Designing a minibinder against fibroblast growth factor 1

An exposed tyrosine marks this site on rat fibroblast growth factor 1, with a hydrophobic patch to one side and a cluster of basic residues to the other.

Target sequence: FNLPLGNYKKPKLLYCSNGGHFLRILPDGTVDGTRDRSDQHIQLQLSAESAGEVYIKGTETGQYLAMDTEGLLYGSQTPNEECLFLERLEENHYNTYTSKKHAEKNWFVGLKKNGSCKRGPRTHYGQKAILFLPLPVSSD

Starting binder, 84 residues: NSSPDDENDELTPKQNVALTLTAFLFMRGLRELGPSRSSYFRFLESAEQLAKEAVDAAEDPEALLSEEGKEALYQRFVEIMRAQ

Modelled complex:
Amino acid sequence: FNLPLGNYKKPKLLYCSNGGHFLRILPDGTVDGTRDRSDQHIQLQLSAESAGEVYIKGTETGQYLAMDTEGLLYGSQTPNEECLFLERLEENHYNTYTSKKHAEKNWFVGLKKNGSCKRGPRTHYGQKAILFLPLPVSSD
Amino acid sequence: NSSPDDENDELTPKQNVALTLTAFLFMRGLRELGPSRSSYFRFLESAEQLAKEAVDAAEDPEALLSEEGKEALYQRFVEIMRAQ
Repeated sequence: FNLPLGNYKKPKLLYCSNGGHFLRILPDGTVDGTRDRSDQHIQLQLSAESAGEVYIKGTETGQYLAMDTEGLLYGSQTPNEECLFLERLEENHYNTYTSKKHAEKNWFVGLKKNGSCKRGPRTHYGQKAILFLPLPVSSD
Repeated sequence: NSSPDDENDELTPKQNVALTLTAFLFMRGLRELGPSRSSYFRFLESAEQLAKEAVDAAEDPEALLSEEGKEALYQRFVEIMRAQ
């Protein structure tokens, strides 16, 4: 049995070690990070569209993580092509997520140390901000 | 956005070893020691701290990634988690 990280049967938290934040999709469509592990908007359901291609949906609001043409992350009420991310498991066991729509630009999902989103044009391979550890949601 | 919003988050080789050890300790610790909901954050926090300390103290941080290095570090991690 391999790593439990990447099993999509249950919701996950996406933890960014750069600032210790969990990726959050707020009801108004704002995307950021929070350290508040009891926050209702950090529980995410990942689902595979195809091999290595995922949707990332906030379970509370049903919004999908998306990246627009300027590289800004937002929450979308409906799944569309801006909502598809290429998930890669890196050698250090962390995941990276890149916009499929903007794959030629190599734009990553990333959080700054203060918890605000890093814009796609400011991201690149080799940054700490783009590394996420999928954690199980505390249940019971 | 411009330079004032940029932070230096480039991952050094030393930091990458620390991150790799963190993920290893955390995932193995969850599997073998069994989490309560409250304890998995402690697993993560303790794994991050131990990995950073080990890397900072090592003459050759890459050697910590050997099977022997990882096993020794994990045994220390178990001691730390059981003492909490």

That tyrosine, target Y94, lies under the binder's first helix, as do target L133 and L135. The second helix reaches target Y15, while an acidic N-terminal loop faces target K112, K113, K118 and R122. All structures and outcomes here are predicted by computation, and none has been checked by experiment.

Trial 1. With S2E, T20Y and E48F, the design ranks lower than the start. On helix 1, Y20 keeps the contact with target N92 and adds H93. On helix 2, phenylalanine cannot make glutamate's hydrogen bond to target Y15, a loss that may outweigh the added packing.

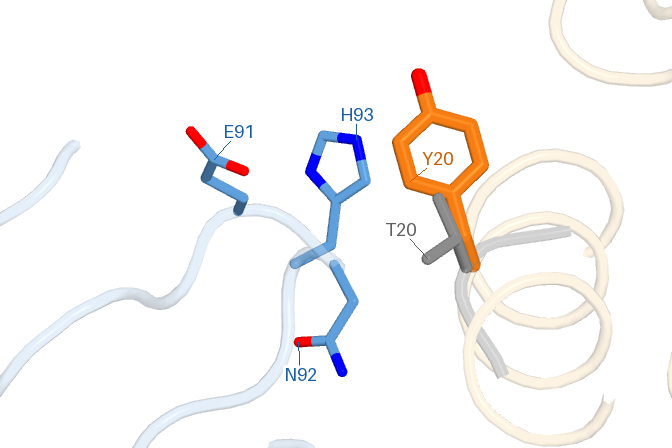
T20Y near target E91, N92 and H93, with the old side chain gray, the new one orange and target residues blue. Each close-up shows one of several predicted models, with close polar atoms joined by dashes; some don't hold up in repeat predictions, and the text doesn't count them.

Trial 2. F26I and G34R are predicted to improve binding, and both enter the running best. In helix 1, I26 keeps target L133 but releases L135, while binder A23 and L30 gain contacts with target L133 and P136. Loop residue R34 only grazes target S139. The smaller isoleucine may let the helix settle closer.

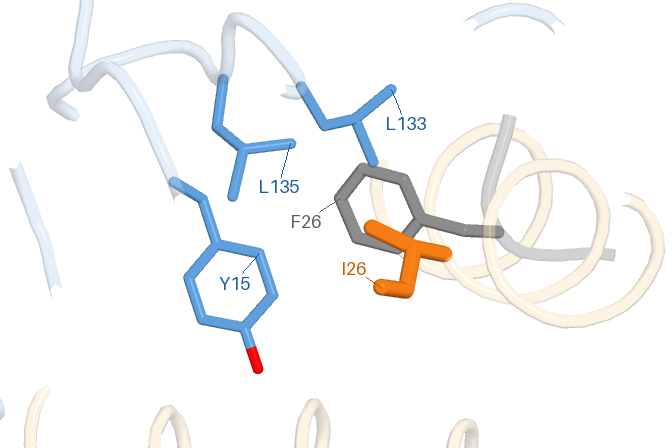
F26I beside target Y15, L133 and L135.

Trial 3. L11R and N16A come out behind in the prediction. Loop residue R11 adds hydrogen bonds to the backbone of target Y125 and Q127, but alanine removes helix 1's hydrogen bond to target N92. That bond may matter more than the new ones.

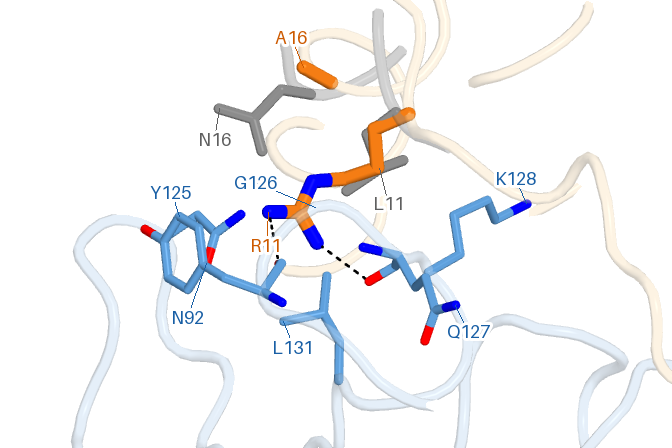
L11R and N16A with target N92, Y125 to K128, and L131.

Trial 4. D5E, T20S and R34Q leave the ranking about level, so the running best stays. E5 loses the salt bridge to target K112, but binder D6 takes it over, perhaps compensating. S20 meets target N92 as threonine does, and Q34 rests against target S139.

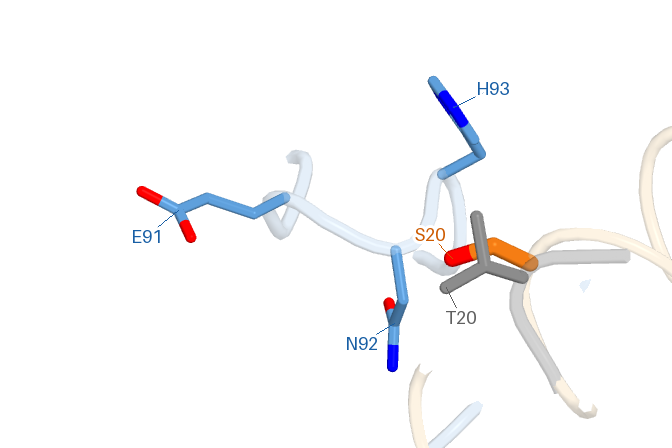
T20S near target E91, N92 and H93.

Trial 5. After D5W, N16T and R34L, predicted affinity is far lower. W5 exchanges the salt bridge to target K112 for packing against R122, and L34 makes no lasting contact. The shorter T16 loses the bond to target N92, again suggesting that asparagine's reach matters.

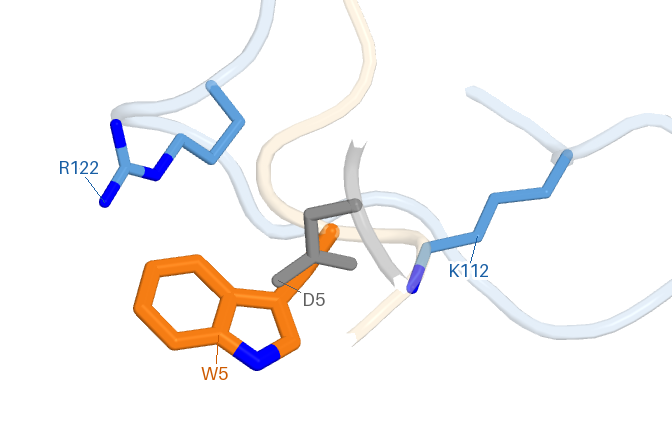
D5W with target K112 and R122.

Trial 6. E10N, L11W and E48M are predicted to be very harmful. W11 spreads onto target Y125 and L131, but N10 loses a hydrogen bond to target H124, and M48 loses one to target Y15. Extra nonpolar coverage apparently fails to offset the polar losses.

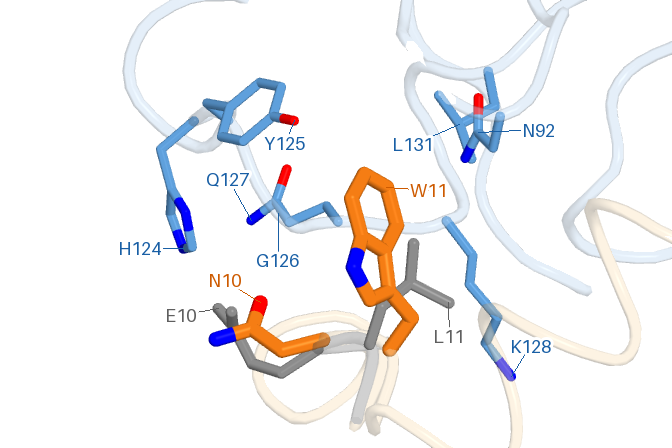
L11W and E10N along target H124 to K128 and L131.

Trial 7. The variant with N16H, T20K and T22H, all on helix 1, ranks far lower. K20 gains a salt bridge to target E91, and H22 a hydrogen bond to target Y94. H16, however, loses target N92, the likeliest cost given the earlier replacements there.

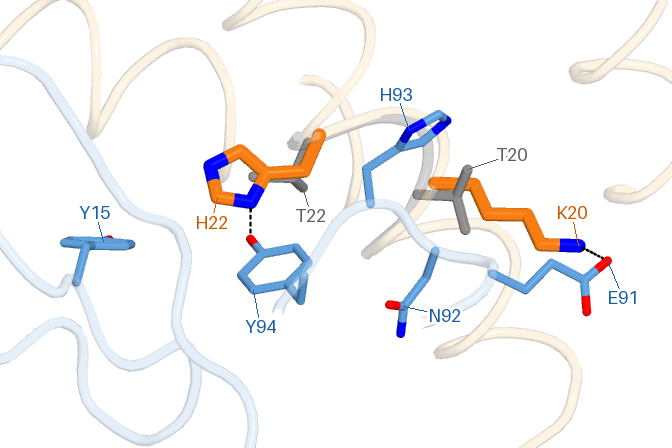
T20K and T22H near target Y15 and E91 to Y94.

Trial 8. L11W, T22F and Y40L are predicted to be harmless, but are not kept. W11 again covers more of the target, so it is unlikely to explain trial 6 alone. F22 reaches target Y15 and L133, possibly offsetting two losses: L40 leaves target F22, and binder E48 leaves target Y15.

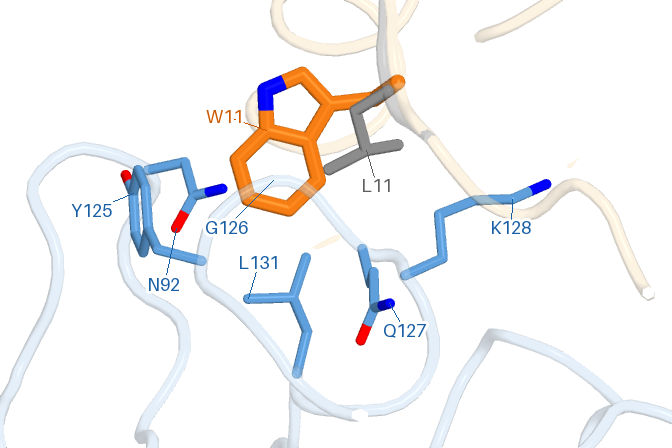
L11W against target Y125 to K128 and L131.

Trial 9. D5Y, L44I and E48V probably lower predicted affinity. Y5 forfeits the salt bridge to target K112, I44 moves from target Y15 and F22 to L135, and V48 cannot hydrogen bond to Y15. The binder also shifts, perhaps because helix 2 is less well anchored.

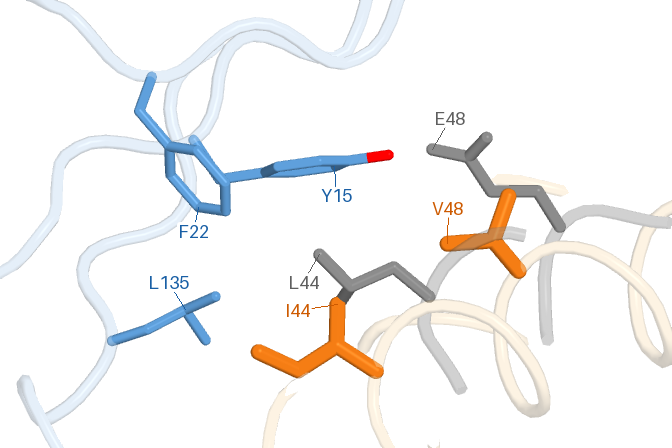
L44I and E48V with target Y15, F22 and L135.

Trial 10. E7Y, I26W and R37Y are predicted to impair binding. Y7 finds no stable partner, and Y37 replaces a close approach to the target's own R37 with packing against S138. W26 adds target Y15 and L135, yet the binder moves, suggesting that the indole is too bulky here.

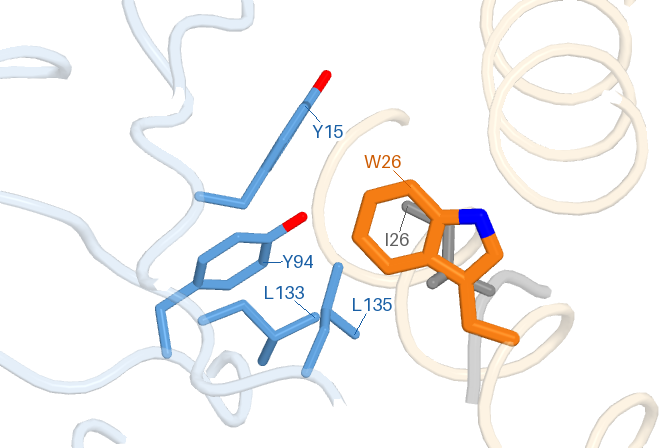
I26W among target Y15, Y94, L133 and L135.

Trial 11. E10Q, T20Y and R34T probably come out behind. Q10 touches target H124 without the former hydrogen bond, Y20 again adds target H93, and T34 leaves target S139. Binder D9 also loses its salt bridge to target K118, but no single cause stands out.

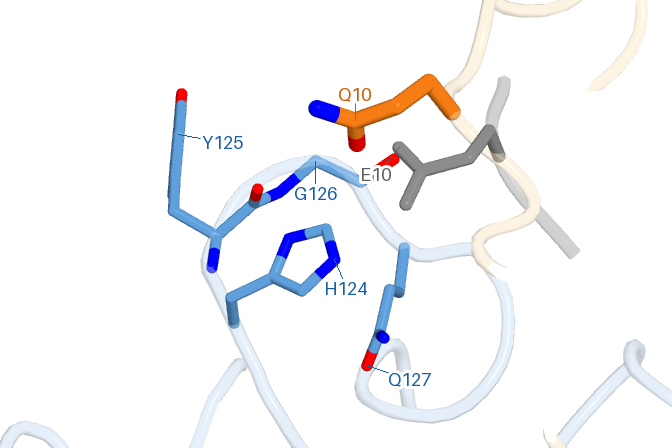
E10Q beside target H124 to Q127.

Trial 12. With E10I, L30I and E45Q, predicted affinity is higher, and all three join the running best. I10 trades the bond to target H124 for packing against G126, where the absence of a side chain may leave room for a nonpolar group. I30 retains target L135 and P136, and position 45 still lacks a stable contact.

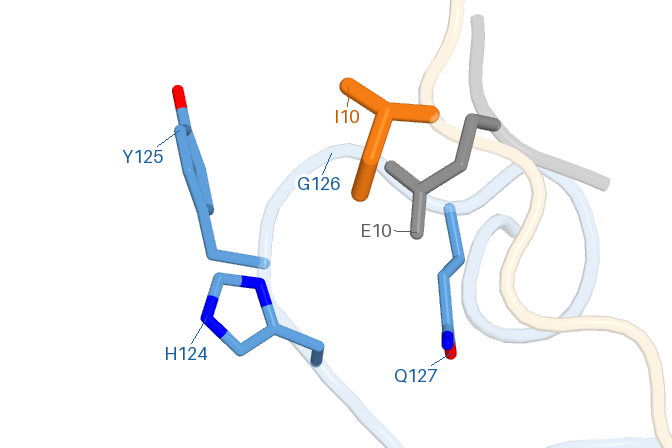
E10I beside target H124 to Q127.

Trial 13. D6K, L19Y and T20H make little predicted difference and are dropped. Reversing the charge at position 6 removes salt bridges to target K118 and R122, though binder E7 picks up K118. Y19 adds target S17 and L131, and H20 adds target H93, so gains and losses may cancel.

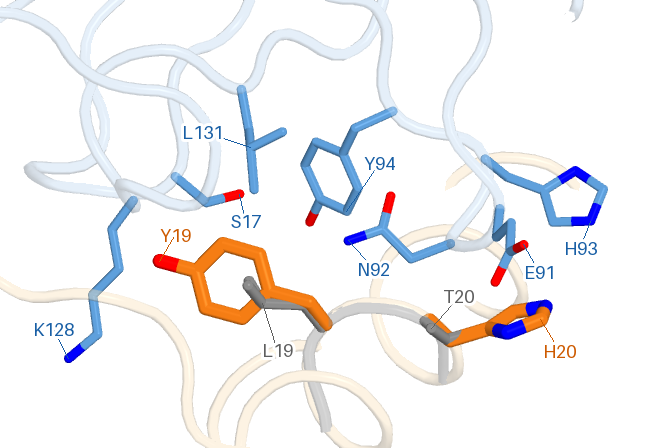
L19Y and T20H near target S17, E91 to Y94, K128 and L131.

Trial 14. D5E, D6E and R37E rank alongside the running best without replacing it. E5 stays peripheral, and E6 keeps only the bridge to target R122. E37 removes a like-charge pairing and lies against target R37 and S38, with no evident net benefit.

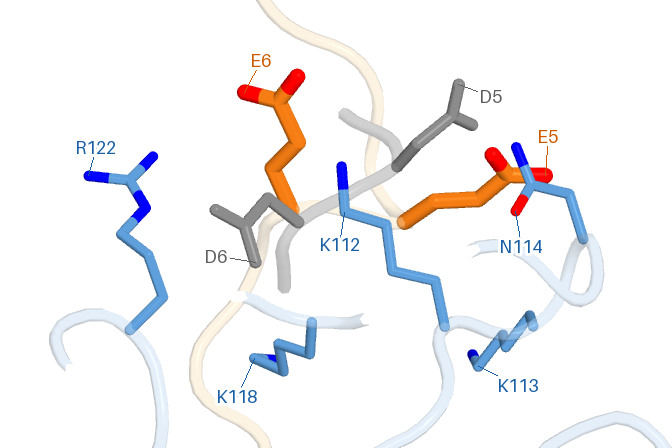
D6E and D5E facing target K112, K113, N114, K118 and R122.

Trial 15. D6E and I26V are predicted to be neutral and are not carried forward. Valine reaches target L133 and L135, as isoleucine now does. E6 loses both of aspartate's salt bridges, suggesting that these exposed pairs contribute little.

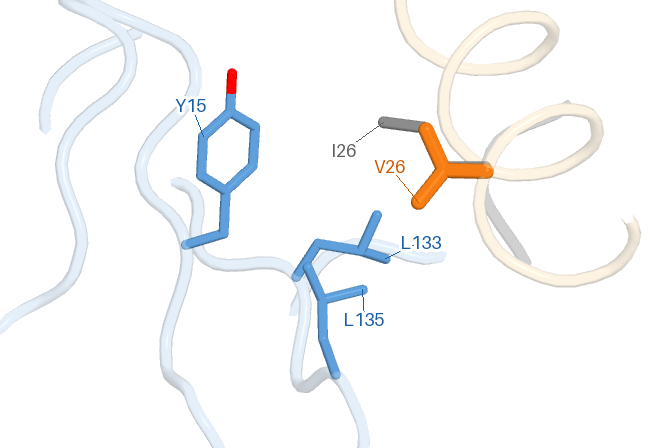
I26V beside target Y15, L133 and L135.

Trial 16. D9A, F41M and Q45E are predicted to be slightly helpful and become the running best. A9, like the aspartate, only brushes the target, and the restored E45 grazes target R35. On helix 2, flexible M41 settles against target F22, whereas phenylalanine merely skims target R35. This may explain the gain, along with new contacts from binder E7 to target K112 and K113.

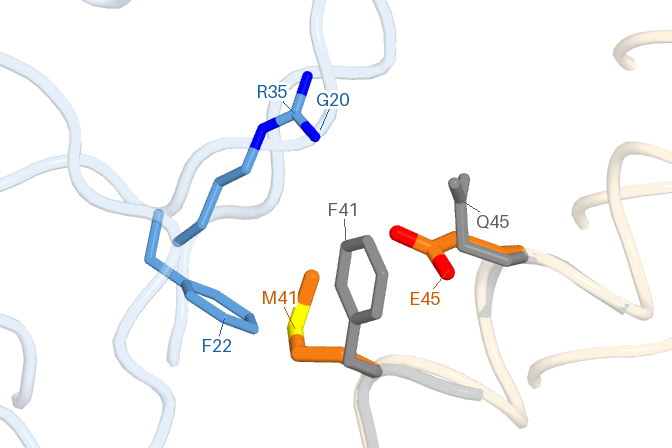
F41M and Q45E near target G20, F22 and R35.

Trial 17. E7Q, M27L and R37Q leave predicted affinity about unchanged, and the running best stands. Q7 loses glutamate's contacts, including target N18 and K113, but binder D5 takes up those two, perhaps compensating. L27 keeps target L133, and Q37 swaps a like-charge neighbor for target S38.

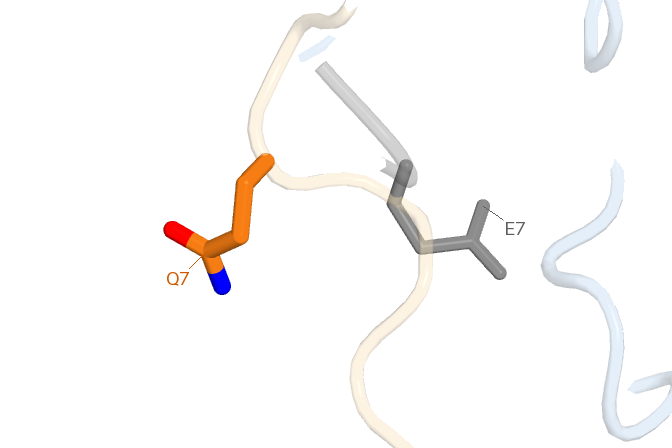
E7Q with the old binder overlaid on the new pose and no target residue near enough to draw.

Trial 18. N8D, R34Q and M41F come out even and are not kept. In place of a hydrogen bond to target K118, D8 forms salt bridges to K118 and R122. Possibly balancing this, Q34 leaves target S139, and F41 turns from target F22 to R35.

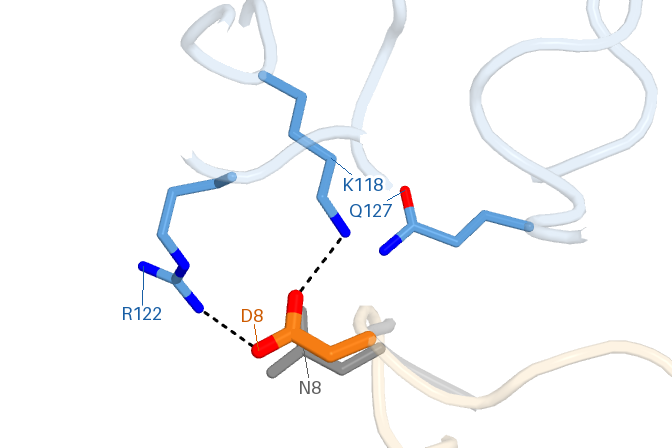
N8D with target K118, R122 and Q127.

Trial 19. I10P and I30L are predicted to be harmless but bring no gain, so the running best remains. P10 only skims target G126, and L30 keeps target P136 while losing L135. A new hydrogen bond from binder R34 to target S139 may make up for the thinner packing.

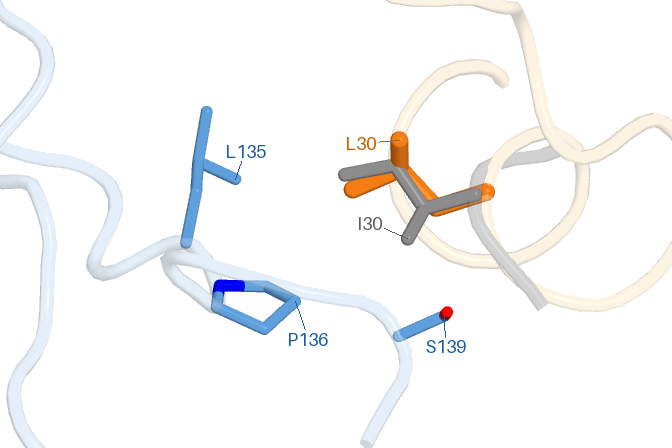
I30L near target L135, P136 and S139.

The best design overall comes from trial 16. It differs from the start by D9A, E10I, F26I, L30I, G34R and F41M, ranks far higher, and has a confidently predicted interface.

Final sequence: NSSPDDENAILTPKQNVALTLTAFLIMRGIRELRPSRSSYMRFLESAEQLAKEAVDAAEDPEALLSEEGKEALYQRFVEIMRAQ

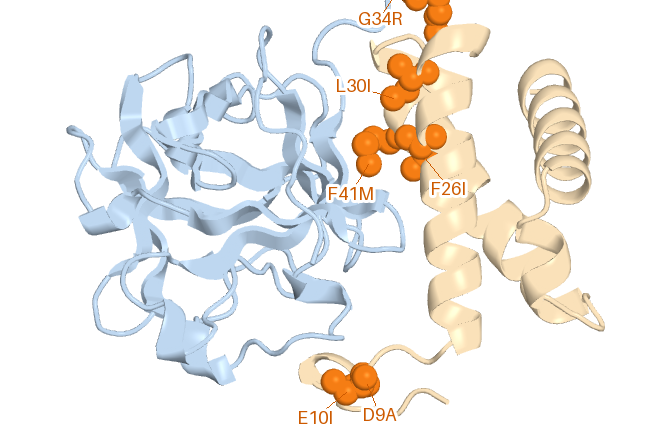
The final complex, with the target pale blue, the binder pale orange and side chains that differ from the start as orange spheres.

Against this target, the predictions favor a nonpolar first helix, with binder L19, A23, I26, M27 and I30 covering target Y94, L133, L135 and P136. Isoleucine or valine appears to suit position 26 better than an aromatic ring. On helix 2, binder Y40, M41 and L44 gather around target F22.

The predictions also favor two polar anchors, binder N16 to target N92 and binder E48 to target Y15. Every variant replacing either ranks lower or probably lower, though always with other edits present, and trial 8 suggests that new packing can stand in for the E48 bond.

In the loop, the favored design places nonpolar I10 and L11 at target G126, while binder E7 and N8 hydrogen bond into the basic cluster, where individual salt bridges seem interchangeable. What the predictions discourage is crowding position 26 or replacing the polar anchors, even when contacts are gained elsewhere.